# Side-chain swaps in a minibinder against an IS110-like transposase domain

The target was the Transposase IS110-like N-terminal domain-containing protein from Omnitrophica bacterium.

Target sequence: MAKNVYFVGIDIACDDFVASIYQSPKQSILTKEGIENTFDGFNVFIQWLKEHRLSKTNSIICMEATGVYNEAIAHYLVSRGFRVSIEPPLKVKRAFDPVGHKTDPVDSRQIAEYAYRYSDEL

Starting binder sequence: DYYYILFQLVRILFPDDKPDEKLKELYEKISKSGEDIVKYKFTRDDGKERILKFNKKLSRAIIYQV

Computed backbone of the complex, before any changes:
């Protein structure tokens, strides 16, 4: 396993997605919104990772199993050699809201932080 | 039950295969294992070997290249 692993969360929608990088030493989050859910957008996403010194060797890309919209990007990232984590939506939501508030969507920042918090089990 | 996440994984990892048949194969291999964490080795059409590491208790899948 890579020693310095950065956790990236993806919140995917039909036409676009939001990505967040969790920067563990500083506990800060970098977010990019409005990335197209297309092959061109996937390349923009990888370039954005490179701009922040992330690559397939030092990152894990995390997303929820929420439907068909994440299939293309997940397939693309796996084909490019990235480490990809797929999580059930209910577990990410429960990690941030143990009471189980039914209306709040999990966003890319929460997904990235969840992956960091539970990285020992990855 | 982790069946539904396995169905999505089949669509992601094996998009050209018949999903029902591949899902049955994958589910049987994972469910027959007595281990909490099951590693399923596979090769994509680029010839590169990959591992699906599935944690049955967490319903979490990690895919990585060997």
């Amino acid at each position: 396993m890579a020693k310095n692993v950065y956790f990236v969360g993806i919140d995917i929608a039909c036409d676009d997605f939001v990505a967040s990088i969790y920067q563990s030493p500083k506990q800060s989050i970098l977010t990019k919104e409005g990335i197209e859910n297309t092959f061109d957008g996937f390349n923009v996403f990888i370039q954005w990772l490179k701009e922040h010194r992330l690559s397939k060797t030092n990152s894990i890309i995390c997303m929820e199993a929420t439907g068909v919209y994440n299939e293309a990007i997940a397939h693309y990232l796996v084909s490019r050699g990235f480490r990809v984590s797929i999580e059930p939506p209910l577990k990410v939501k429960r990690a941030f809201d143990p009471v189980g508030h039914k209306t709040d969507p999990v966003d890319s920042r929460q997904i990235a932080e969840y992956a960091y918090r539970y990285s020992d089990e990855l | 039950d982790y069946y539904y996440i396995l169905f999505q994984l089949v669509r992601i990892l094996f998009p050209d295969d018949k999903p029902d048949e591949k899902l049955k194969e994958l589910y049987e291999k994972i469910s027959k294992s007595g281990e909490d964490i099951v590693k399923y080795k596979f090769t994509r059409d680029d010839g590169k070997e990959r591992i699906l590491k599935f944690n049955k208790k967490l319903s979490r899948a990690i895919i990585y290249q060997v």

Every structure and every effect on binding described here was computed, not measured.

Step 1. The Q8K and S59E variant was built from the starting design, the first baseline. Toward the target, it was predicted to be the stronger binder. In the binder's first helix, K8 still lay against target A65 but lacked the glutamine's hydrogen bonds to G67 and N70. In the third strand, E59 kept the serine's contact with target P88 and also reached K91, whose opposite charge may have suited it. Neither swap was tested alone, and both entered the baseline.

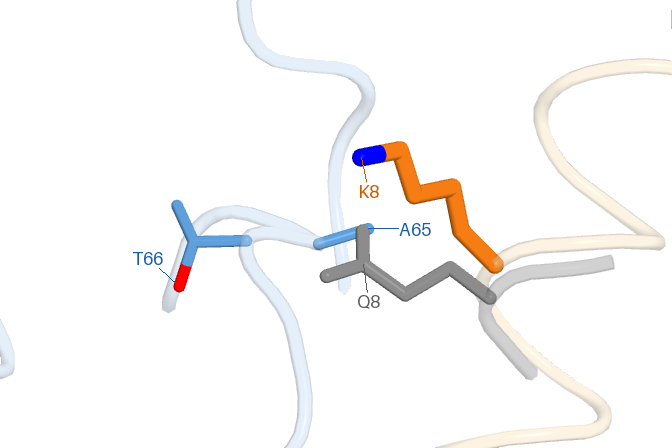
Q8K near target A65 and T66, with the old binder laid onto the new pose, the old side chain gray, the new one orange and target residues blue. Only one of the repeated predictions is pictured each time, with dashes for its possible hydrogen bonds; the discussion ignores those that don't recur across predictions.

Step 2. If L13I and R50K were made, binding would probably be compromised. At the end of the first helix, position 13 lost its backbone hydrogen bond to target H75. In the second strand, K50 still touched target V78 but lacked the arginine's hydrogen bond to H75. Losing both links to that histidine may have been the cost, and the baseline stood.

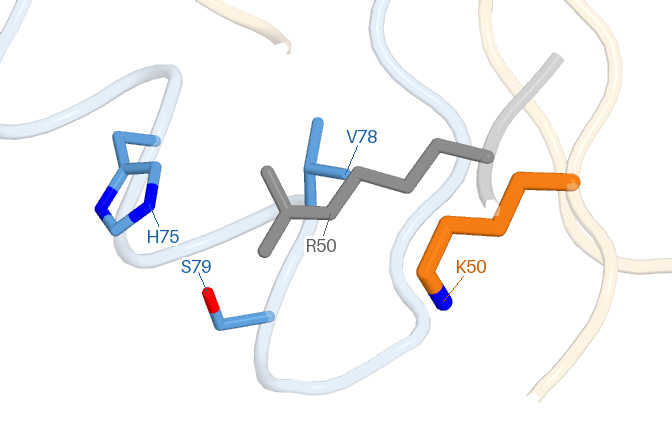
R50K beside target H75, V78 and S79.

Step 3. As for I5K and I63V, the binder ended up binding far worse in the prediction, and the pair was dropped. K5 touched target P88 as the isoleucine had, but brought a charge to a nonpolar contact. In the third strand, V63 kept the backbone pairing with target V84 and the contact with V78, yet no longer reached I86. Either change could have weakened the hydrophobic packing.

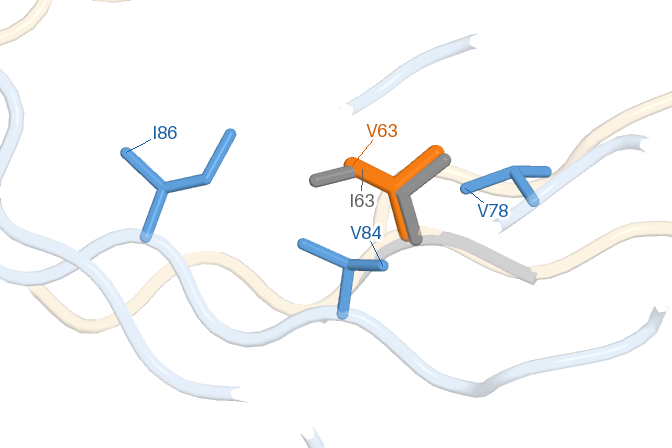
I63V among target V78, V84 and I86.

Step 4. Swapping in I12V and R60K left a weaker predicted binder, so the baseline stayed. In the first helix, I12 had touched target A65, N70 and I86 and made a backbone hydrogen bond to H75; the smaller valine kept only N70. In the third strand, K60 preserved the salt bridge to target E87 and gained L122, but lost the hydrogen bond to the Y118 backbone.

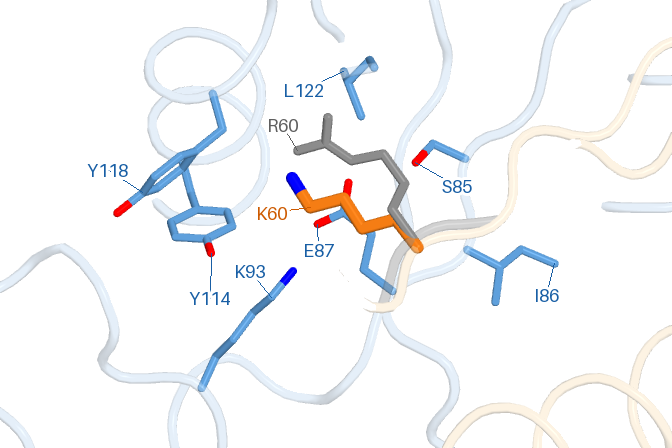
R60K near target E87, Y118 and L122.

Step 5. The R44Y and I63F variant was predicted to be neither appreciably stronger nor weaker than the baseline, and was not kept. In the first strand, tyrosine rested on target H75 just as arginine had. F63 held the backbone pairing with target V84 and the contact with V78, while trading I86 for H75. This site apparently had room for a larger hydrophobic side chain.

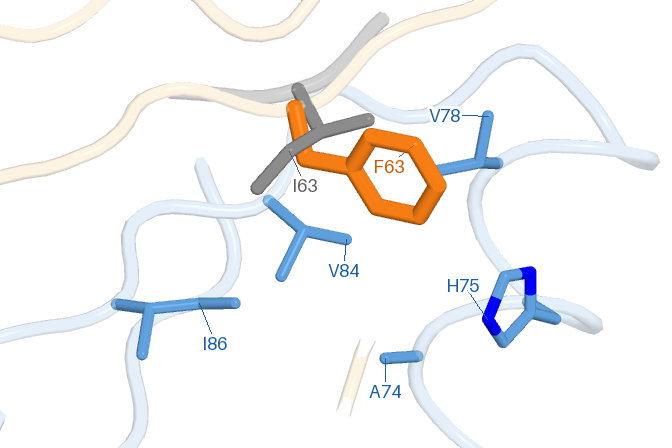
I63F among target H75, V78, V84 and I86.

Step 6. If R60K and I63F were made, binding would probably be little affected, and the baseline again stood. F63 repeated its trade of target I86 for H75. This time K60 kept both the salt bridge to target E87 and the hydrogen bond to the Y118 backbone. Lysine could apparently stand in for arginine, making I12V the likelier, though unproven, cause of the loss in step 4.

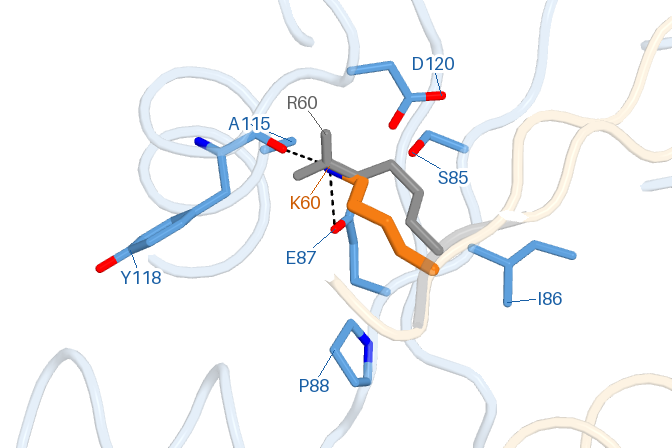
R60K beside target E87, P88 and Y118.

Step 7. As for L9I and A61K, the binder was predicted to bind far worse, and both were discarded. L9, in the first helix, had packed against target I86, and A61, in the third strand, had paired with that residue's backbone. The variant could not be placed reliably, so its contacts offered no explanation. A long, charged side chain beside hydrophobic I86 was one plausible problem.

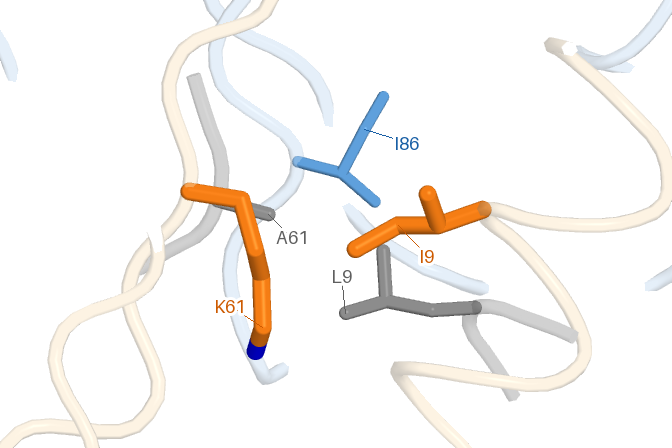
A61K and L9I beside target I86.

Step 8. Swapping in K8R and L9M gave a weaker predicted binder, which was set aside. Where lysine had touched target A65, R8 hydrogen-bonded to the G67 backbone and formed a salt bridge with E71. M9 kept the leucine's contact with target I86. However, binder I12 lost target A65 and N70, and binder L13 lost its bond to H75. The new polar contacts may have come with a poorer seating of the helix.

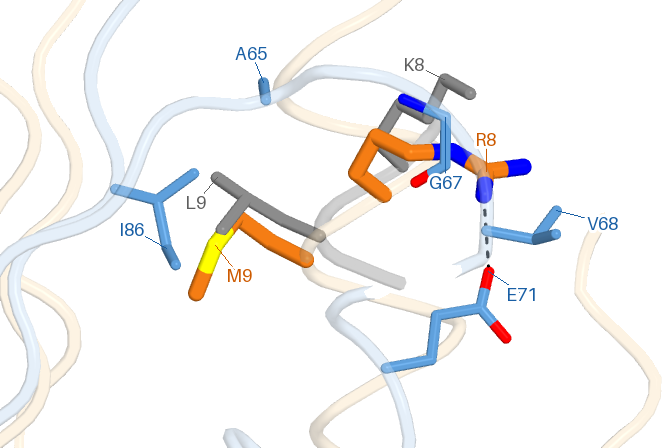
K8R and L9M near target A65, G67, E71 and I86, with the old binder laid onto the new pose.

Step 9. The K8M and I37Q variant was predicted to be weaker than the baseline, which remained. M8 added target N70 and I86 to the lysine's contact with A65, while binder I12 lost A65 and N70. In the first strand, Q37 only grazed target E121, where isoleucine had made no lasting contact. Removing a positive charge near target E71 may have hurt, but the contacts did not settle the cause.

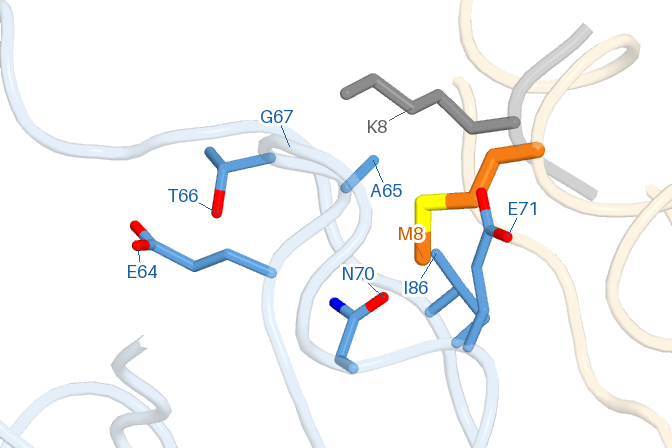
K8M near target A65, N70, E71 and I86, with the old binder laid onto the new pose.

Step 10. If L13P and R60G were made, binding would probably be severely compromised, so neither was adopted. No dependable bound arrangement emerged. Proline tends to disrupt helices and could have disturbed the backbone bond from position 13 to target H75. Glycine removed the side chain that had bridged to target E87, and it also tends to destabilize strands.

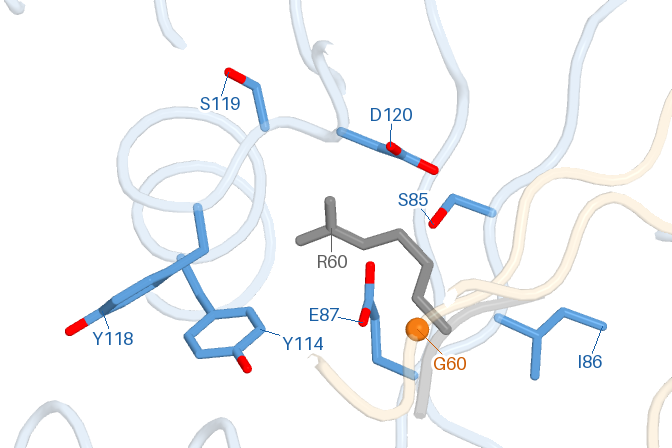
R60G near target E87, Y114 and Y118, with the variant laid onto the earlier design's pose.

Step 11. As for L9F and K53R, the binder ended up binding far worse by prediction, and the baseline was retained. In the second strand, R53 hydrogen-bonded to the backbone of target E121 and L122, a region the lysine had only brushed. F9 still met target I86, but binder I12 lost its contacts with A65, N70 and H75. The bulkier ring may have shifted the helix.

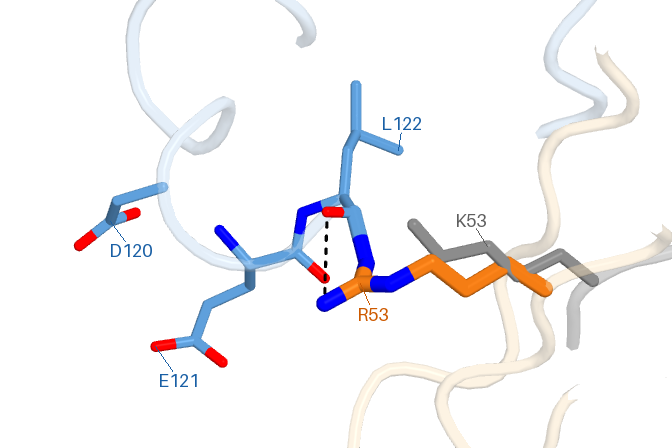
K53R beside target D120, E121 and L122.

Step 12. Swapping in I12W and R50W left a much weaker predicted binder, and the swaps were abandoned. W12 spread across target M63, N70, E71, A74 and I86, while W50 touched V78 and G81. Yet binder positions 12, 13 and 50 all lost their hydrogen bonds to target H75. The large rings seemed to buy extra contact at the expense of fit.

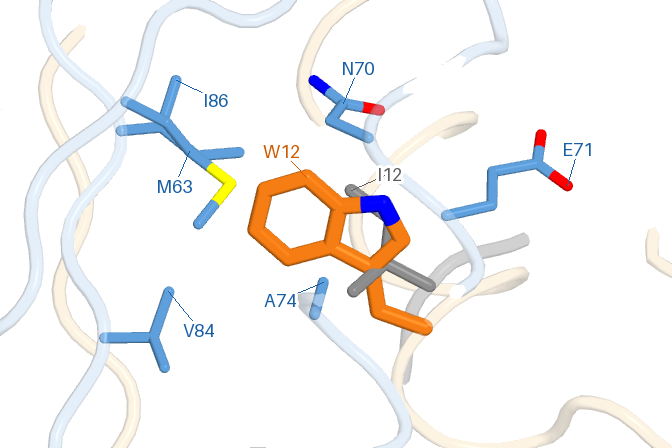
I12W among target M63, N70, E71, A74 and I86, with the old binder laid onto the new pose.

Step 13. The L13Y and R60K variant was predicted to be far weaker than the baseline and was rejected. Y13 lay on target H75 and V78 and hydrogen-bonded to the A74 backbone, but positions 12 and 13 both lost their backbone bonds to H75. K60 kept its salt bridge to target E87, though not the bond to Y118. Since R60K had been tolerated in step 6, the tyrosine was the likelier culprit.

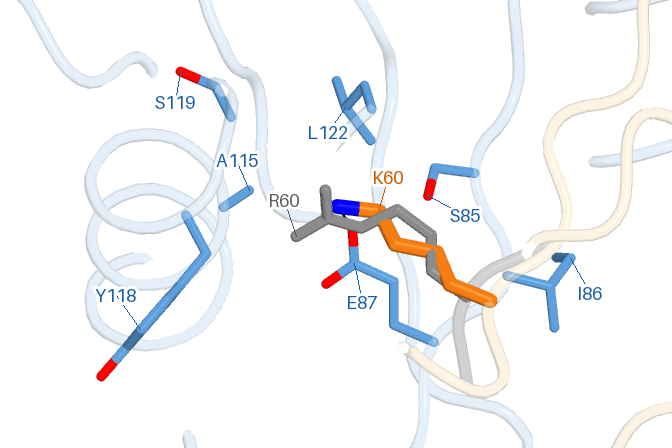
R60K near target E87, Y118 and L122.

Step 14. If R44M and L58E were made, binding would probably be improved. Position 44 moved from target H75 to V78, a natural partner for nonpolar methionine. In the loop before the third strand, E58 grazed target P88 and K91 much as leucine had, now with a charge complementary to the lysine. Binder K8 also gained a hydrogen bond to the target G67 backbone. The credit could not be divided, and both swaps joined the baseline.

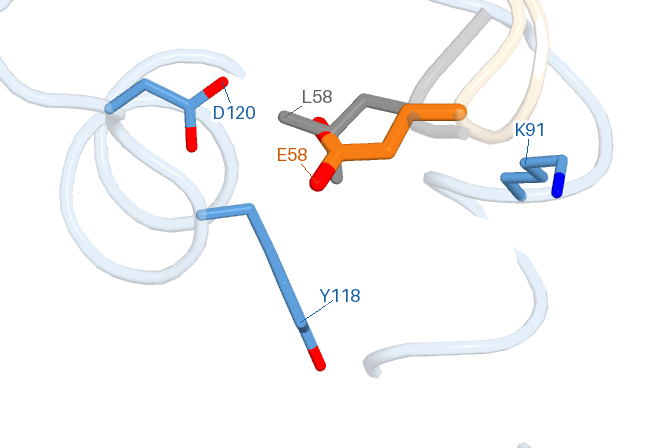
L58E near target K91, Y118 and D120.

Step 15. As for F54V and Q65E, the binder was predicted to bind better, and this became the baseline. Position 54, in the second strand, made no lasting target contact with either side chain. In the third strand, E65 settled against target G81, which glutamine had only skimmed. Binder Y4 gained target A65 and P89, while binder I5 and L9 lost I86. These shifts did not clearly explain the gain.

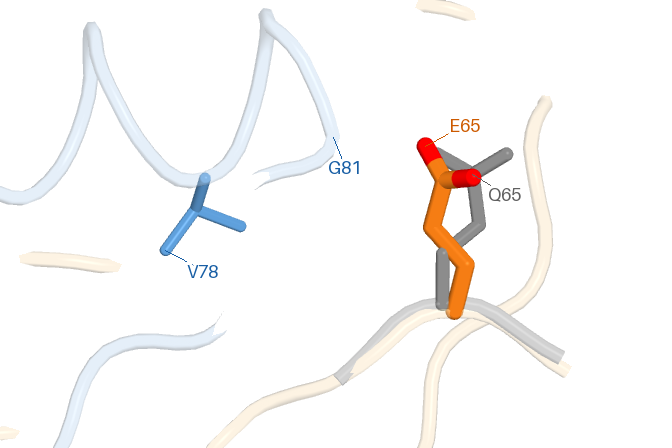
Q65E near target V78 and G81.

Step 16. Swapping in R60N and I63L produced a much weaker predicted binder, so the baseline held. The short, neutral N60 hydrogen-bonded to target E87 but gave up the salt bridge and the arginine's contacts with P88, Y118 and L122. L63 kept the isoleucine's contacts with target V78 and V84. That pointed toward position 60, although neither swap was isolated.

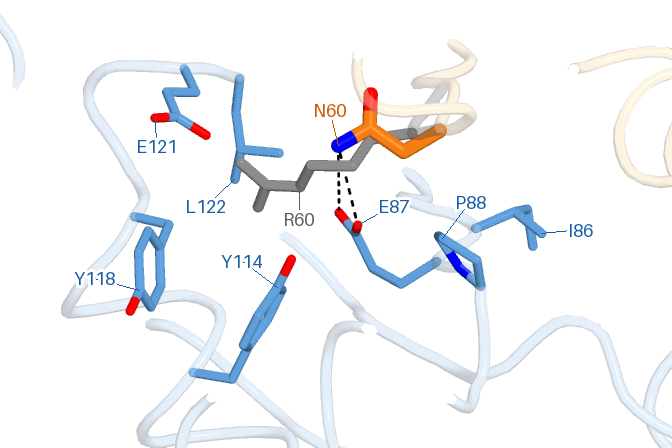
R60N near target E87, P88, Y118 and L122.

Step 17. The L13K and A61L variant was predicted to bind far more weakly than the baseline, and was not carried forward. K13 lost the leucine's light contact with target H75 and V78. L61 kept the backbone pairing with target I86 and added side-chain packing there, but binder I12 lost I86 and E71. Crowding at position 61 or the new charge at 13 could have been responsible.

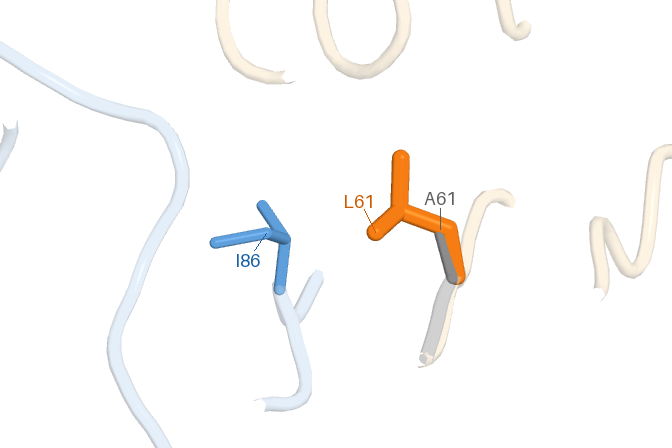
A61L beside target I86.

The best design overall came from step 15 and carried Q8K, R44M, F54V, L58E, S59E and Q65E. It had a confidently modelled interface and was predicted to bind far better than the starting design.

Final binder sequence: DYYYILFKLVRILFPDDKPDEKLKELYEKISKSGEDIVKYKFTMDDGKERILKVNKKEERAIIYEV

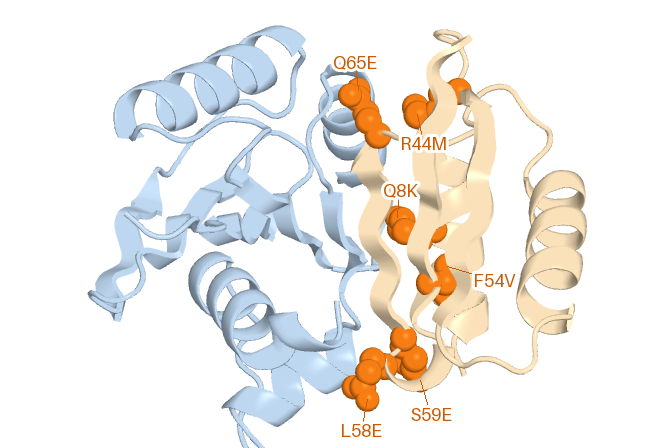
The whole final complex, with the target pale blue, the binder pale orange and the side chains that differ from the start as orange spheres.

For this target, the predictions favored a binder strand paired with the backbone of target V84 and I86 through positions 63 and 61. Position 61 fared best as a small alanine, and position 63 as a sizeable hydrophobe, isoleucine or phenylalanine, against target V78. Position 60 called for a long, positive side chain to meet target E87, with arginine retained and lysine sometimes tolerated.

In the binder's helix, the predictions favored isoleucine at 12 against target A74, H75 and I86, and leucine at 9 and 13, although those two made little direct contact in the final model. K8 and R11 supplied positive charges for target E71. Around this core, the best design placed M44 and R50 on target V78, and acidic residues at 58 and 59 near target K91.

Because every swap was tested with a partner, these preferences remain inferences. The predictions argued against aromatic rings at 9, 12 or 13, larger residues at 61, short neutral residues at 60, and lysine or proline in place of the helix's hydrophobic residues. Added contacts often accompanied weaker predicted binding when the neighboring contacts were disturbed.